# A minibinder on the strands of a Rieske domain

The binder covers a surface of a bacterial Rieske domain-containing protein that is built mostly from β-strands, with loops at its margins. This surface offers backbone groups for strand pairing, hydrophobic side chains and several charges. All structures and outcomes here come from a structural model: they are plausible predictions that no experiment has checked.

Target sequence: MPRPFMSSSEHDVGAVTDFQVGRPHRVEIDGRALVILNVGDRIYAVRDICPHQGARLSDGQCKSRLRVTAVGTQPEIQADDLVLQCAWHGWMFDLDTGRALTENDSARVRTYSARVQDSRVLVDTT

Starting binder, 71 residues: GLFYIDYLFHGDEERLSPKVKKLLKDLTERPFSKKDLKDKKIIQEIASTMLEIMQNIPKGSKIEFFLNEPQ

The two are predicted to dock like this:
């Protein structure tokens, strides 16, 4: 009996090339809408619903968080974590944790594990 | 396309000084090309402006900056 190439909780949502780098894409898995975000060296998957008022996060914008440090007298900027900003009211969500960055520390969007295998994007819905 | 800087202020925006509000406006309304973002002089201008803002927000507040990519 051949074993499944992926686990039973994983879903093939398309070729990695279907997900333009930097651009959120909506997918549906078992009636559940998710946003897929390809950032080149990693795939993120989160629920495609903003917990604030239900906007589609796939209509939002991916941004790089900037970290400013002073080393002696020389200020430096580094790009750090990625966030997804909701299009309606601008709530921003950390793509690794799903936590909102703003006024309500309890607000979260659900995140899902995603990986690339054989040029396919696999999302674990558990 | 052009890049823009955005911010998120954790605090009471009514307590931001007019100086800080002007610095934020000047910073966030300025477009940057990819070439600009590789220019050390421009990057140092941006970083210095960000640090000045951070030094002049009310105690106990925080500010974070983000880079928007063009659509």
């Amino acid at each position: 009996m051949p074993r499944p190439f992926m686990s039973s909780s994983e879903h093939d949502v398309g070729a990695v090339t279907d997900f333009q780098v930097g651009r959120p894409h909506r997918v549906e898995i078992d009636g559940r809408a998710l946003v897929i975000l390809n950032v080149g060296d990693r795939i993120y998957a989160v629920r495609d619903i903003c917990p604030h008022q239900g906007a589609r996060l796939s209509d939002g914008q991916c941004k790089s968080r900037l970290r400013v440090t002073a080393v002696g007298t020389q200020p430096e900027i580094q790009a750090d974590d990625l966030v997804l900003q909701c299009a309606w009211h601008g709530w921003m969500f950390d793509l690794d944790t799903g936590r909102a960055l703003t006024e309500n520390d309890s607000a979260r969007v659900r995140t899902y594990s995603a990986r690339v295998q054989d040029s396919r994007v696999l999302v674990d819905t558990t | 396309g052009l890049f823009y800087i955005d911010y998120l202020f954790h605090g009471d925006e009514e307590r931001l000084s007019p100086k800080v509000k002007k610095l934020l406006k000047d910073l966030t309304e300025r477009p940057f090309s990819k070439k600009d973002l590789k220019d050390k002089k421009i990057i140092q201008e941006i970083a210095s402006t960000m640090l000045e803002i951070m030094q002049n927000i009310p105690k106990g507040s925080k500010i974070e900056f983000f880079l928007n990519e063009p659509q």

Initially, binder strand 2 pairs with the target backbone at S64 and L66, and its F66 lies against target K63, S64, R65, V83, M92 and L101. Binder helix 3 covers target V68 and Q74 to I77. Binder D6 and E64 form salt bridges with target K63 and R65, respectively.

Each trial makes a substitution in the incumbent, the best design so far. Substitutions always refer to the binder.

## The paired strand

Trial 1 is F65W. Binder F65 shares a backbone hydrogen bond with target L66 and rests against it. The binder bearing F65W is predicted to stick far worse than the incumbent. The model finds no reliable placement for it, so its contacts cannot be read. Perhaps the larger indole ring does not fit without disturbing the strand pairing.

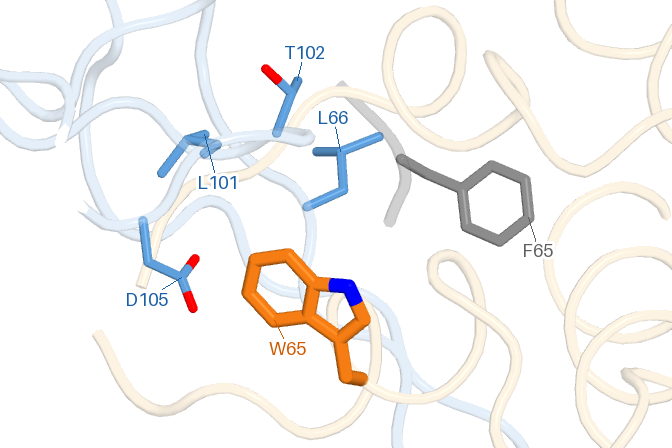
F65W overlaid on the earlier design's pose near target L66, L101, T102 and D105, with the old side chain gray, the new one orange and target residues blue. Dashes in these pictures mark polar contacts in a single prediction; the text counts only contacts that most of the models share.

Trial 2 is L67I. Binder L67 pairs with the backbone of target S64 and leans on target L66. With this variant, binding is expected to increase, and it becomes the incumbent. I67 keeps both contacts. Binder E69 now touches target C62 and hydrogen-bonds to its backbone and to S64, while binder N68 eases away from K63. Isoleucine is β-branched and favors extended backbones, so it may steady the strand.

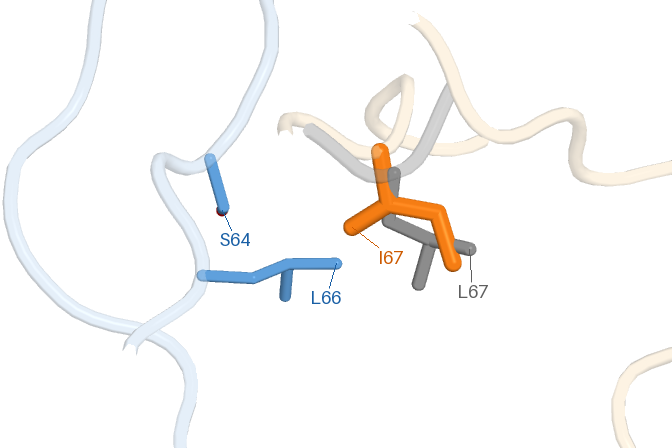
L67I beside target S64 and L66.

Trial 3, E64D, shortens the acid that forms a salt bridge with target R65. The model expects binding to hold, so the incumbent stays. Aspartate preserves the bridge, and binder M50 picks up target L66. Either acid apparently reaches the arginine.

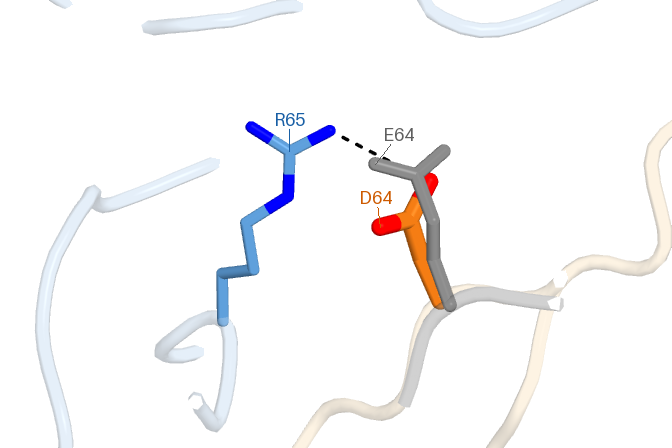
E64D beside target R65.

## Helix 3 and strand 2

Trial 4 is I43F, in helix 3, where the incumbent's isoleucine only grazes target I77. For binding, the substitution is predicted to be detrimental. Phenylalanine does make fuller contact with I77, so the contacts leave the decline unexplained. A rigid, bulky ring may be awkward to accommodate here.

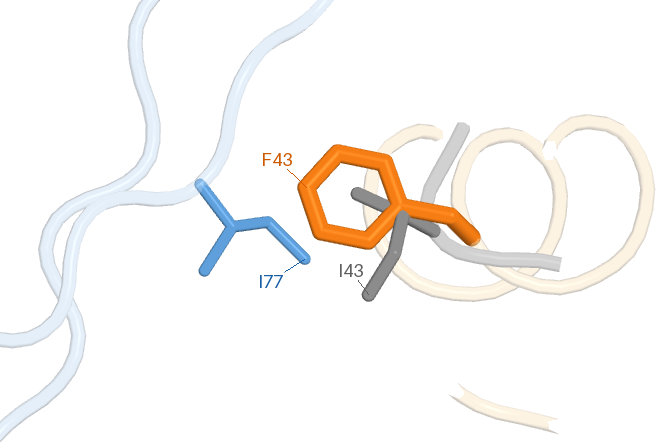
I43F beside target I77.

Trial 5, E64A, removes the carboxylate that pairs with target R65. This binder is predicted to stick less well than the incumbent. Alanine hardly reaches R65, although binder I5 gains contact with target L66, and binder H10 with T102 and E103. Since aspartate is tolerated and alanine is not, the salt bridge probably matters more than these additions.

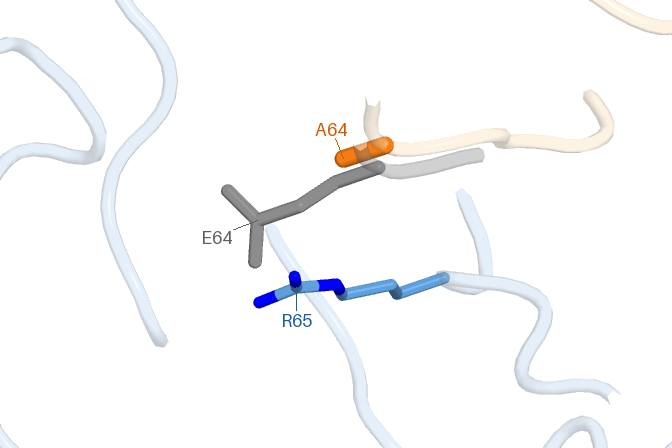
E64A beside target R65.

Trial 6, I43M, returns to the isoleucine that brushes target I77. Binding is expected to stay level, and the incumbent remains. Methionine settles against I77, perhaps flexing where phenylalanine cannot. With neither residue does fuller contact bring a predicted gain.

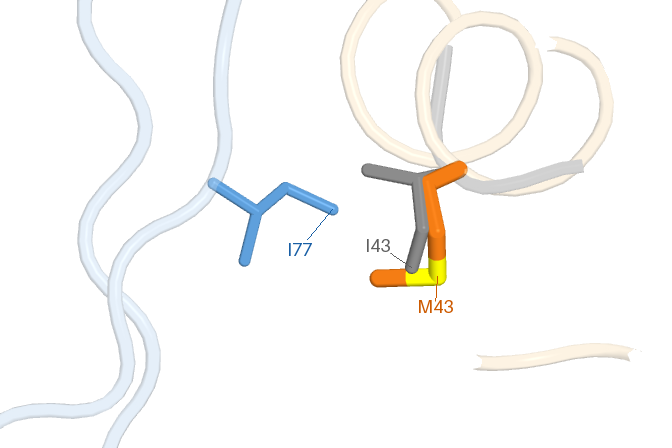
I43M beside target I77.

## Where strand 2 meets its loop

Trial 7 is E69H. Binder E69, in the loop after strand 2, hydrogen-bonds to target S64 and the C62 backbone, and lies against C62, K63 and L82. The model expects binding to hold, and the substitution is not kept. Histidine loses the backbone bond but retains the rest. Elsewhere, binder I5 and M50 meet target L66, and binder M54 meets V68. Another polar side chain seems able to serve without the negative charge.

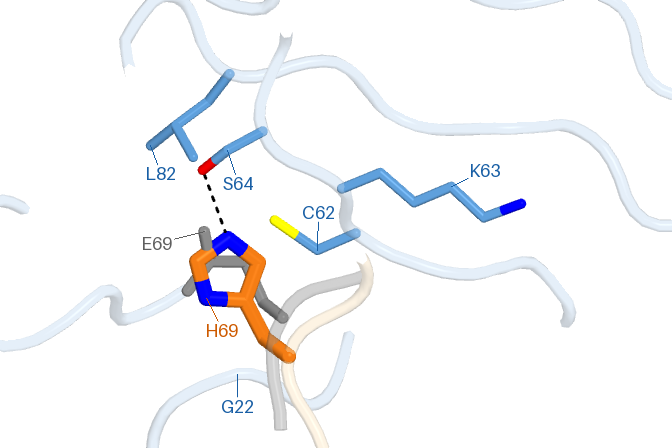
E69H among target G22, C62, K63, S64 and L82.

Trial 8 is N68Y, at a strand residue that only skims target Q61, C62 and K63. The substitution is predicted to benefit binding, and joins L67I in the incumbent. Tyrosine lies against Q61 and K63, whose long side chains plausibly give its ring a surface to rest on.

The surroundings shift too. Binder E69 trades its backbone bond with target C62 for one to Q61, binder I5 and M50 gain target L66, and binder I46 and A47 release I77.

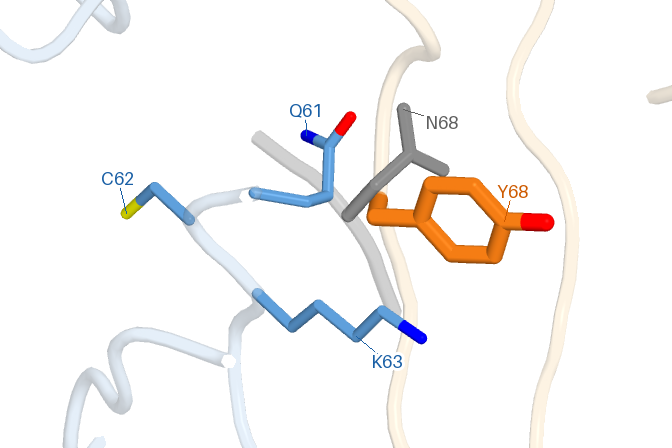
N68Y beside target Q61, C62 and K63.

Trial 9 is E69L. The glutamate's contact is now its backbone hydrogen bond to target Q61. The leucine variant is predicted to stick far worse than the incumbent. L69 nestles against target G22, C62 and L82 and pairs with the C62 backbone. However, binder I5 and M50 lose target L66, and binder Q71 loses its hydrogen bond to the G60 backbone. A hydrophobic side chain may pull the loop into an arrangement that suits the rest of the interface poorly. The tolerated histidine is polar, though it was tested before Y68 was present.

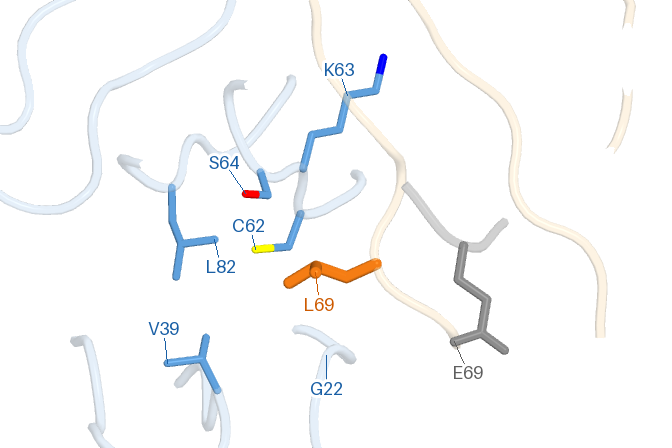
E69L among target G22, V39, C62, K63, S64 and L82.

## The helices and the loop after strand 1

Trial 10 is K34S, in helix 2, where the lysine has no lasting contact with the target. Binding is expected to stay level, leaving the incumbent in place. Serine makes no lasting contact either, although binder I46 regains target I77. The position probably lies too far from the interface to matter.

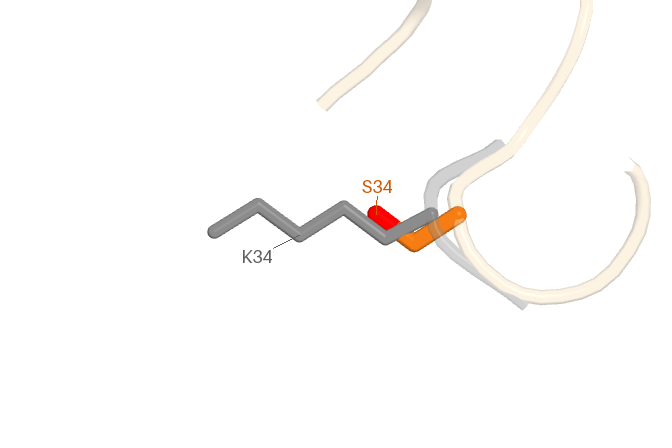
K34S, with no target residue near enough to be drawn.

Trial 11 is Q44E, in helix 3, where the glutamine hydrogen-bonds to the backbone of target P75. The model expects binding to hold, so glutamine stays. Glutamate lacks the amide donor and only brushes Q74 and P75. Binder I46 regains target I77, and binder Q71 switches its hydrogen bond from G60 to R23. The lost bond at position 44 may be worth little, or these changes may offset it.

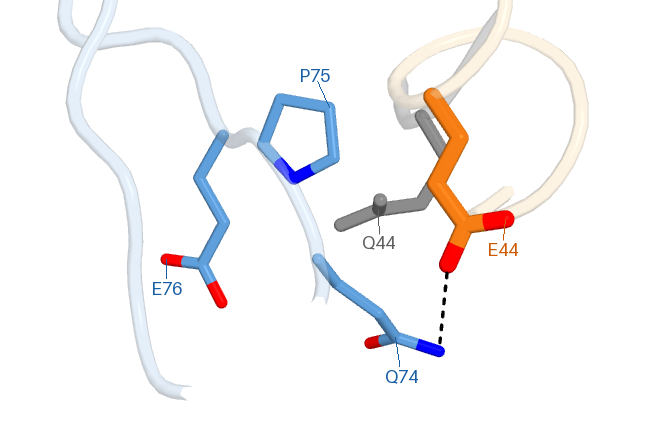
Q44E beside target Q74, P75 and E76.

Trial 12 is H10I, at a loop residue in faint contact with target L101. Its predicted effect on binding is neutral, and it is not carried forward. Isoleucine rests on target E103, binder I46 regains I77, and binder Q71 loses its bond to G60. A hydrophobic group probably earns little beside a charged residue at the rim.

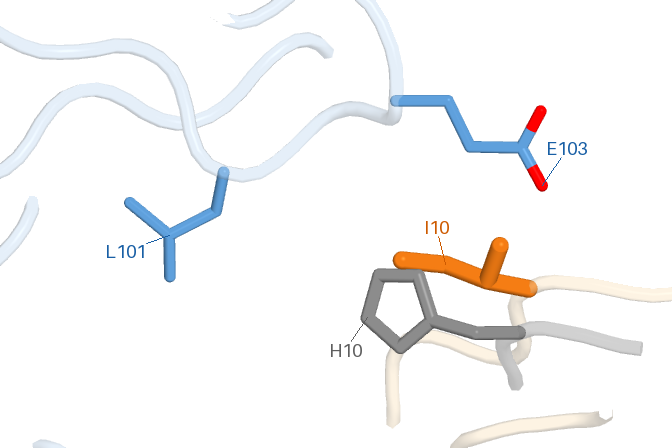
H10I near target L101 and E103.

## Helix 3 over V68 and P75

Trial 13 is L51R, replacing a leucine that covers target V68 and P75. The variant is predicted to stick about as well as the incumbent, which stays. Arginine only skims V68, T69 and A70. Binder H10 gains target T102 and E103, while binder F65 loses its packing against L66. Tolerance of a charge suggests that position 51 is partly exposed to water.

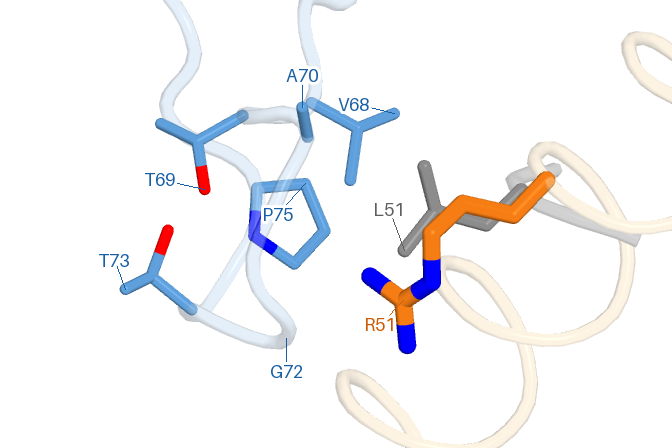
L51R near target V68, T69, A70, G72, T73 and P75.

Trial 14, A47G, removes a methyl group that sits against target P75 and E76. Binding is expected to stay level, and alanine is retained. Glycine makes only glancing contact with V68, P75 and I77. Binder H10 gains target E103 and binder Q44 bonds to Q74, while the F65 packing on L66 and the Q71 bond to G60 disappear. The methyl group seems dispensable.

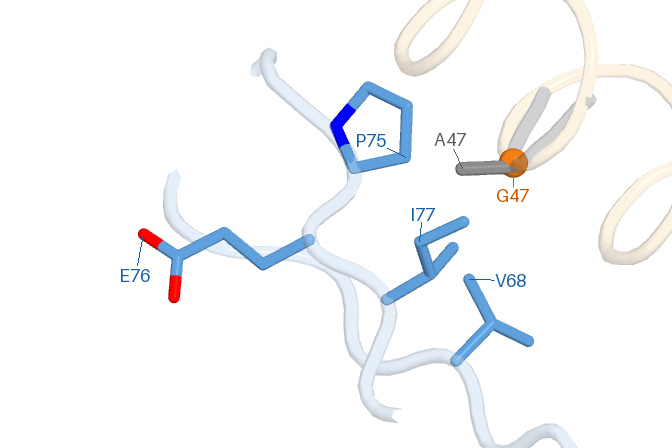
A47G near target V68, P75, E76 and I77.

Trial 15, L51I, revisits the leucine over target V68 and P75. The model expects binding to hold, so the incumbent is unchanged. Isoleucine keeps both contacts. Binder Q44 bonds to target Q74 and binder I46 regains I77, while F65 again loses its packing on L66. Together with the arginine result, this suggests a permissive position.

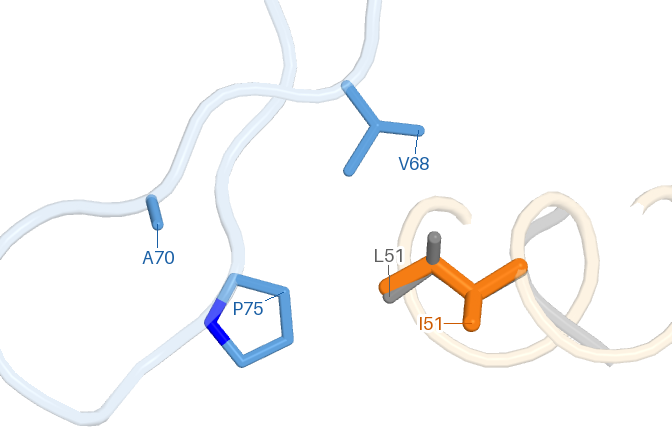
L51I near target V68, A70 and P75.

## Strand 2 opposite R65

Trial 16 applies E64D to an incumbent that now includes Y68, with E64 still bridging to target R65. Here the substitution is predicted to be beneficial, and it is kept. Aspartate maintains the bridge, while binder I5 loses target L66 and binder Q71 loses its bond to G60. These contacts do not explain the gain. The same substitution was neutral in trial 3, so the shorter acid may suit the strand's position once Y68 is present.

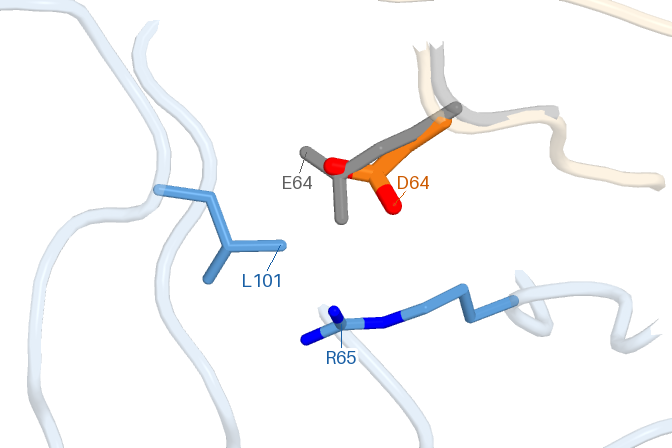
E64D near target R65 and L101.

## The whole interface

The best design carries L67I, N68Y and E64D. It is predicted to bind far better than the starting binder, and the model is confident of its interface.

Final binder: GLFYIDYLFHGDEERLSPKVKKLLKDLTERPFSKKDLKDKKIIQEIASTMLEIMQNIPKGSKIDFFIYEPQ

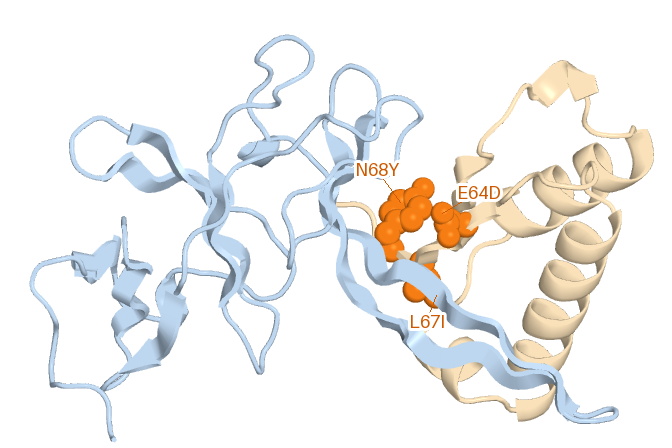
The final complex, with the target pale blue, the binder pale orange and the side chains that differ from the start as orange spheres.

The predictions favor a binder anchored by strand 2, paired with the target backbone at S64 and L66. Along that strand they favor an acid at 64 facing target R65, ideally aspartate alongside Y68. They also favor phenylalanine at 65, β-branched isoleucine at 67, and tyrosine at 68 against target Q61 and K63. Binder F66, with its broad contact, and D6, bridging to K63, persist in the final design but are never varied.

Helix 3 covers target V68, P75 and I77 and appears more forgiving, accepting individual substitutions at 44, 47 and 51 and methionine at 43. The predictions argue against an alanine that gives up the charge at 64, a phenylalanine at 43 and, most strongly, tryptophan at 65 or leucine in place of the polar residue at 69.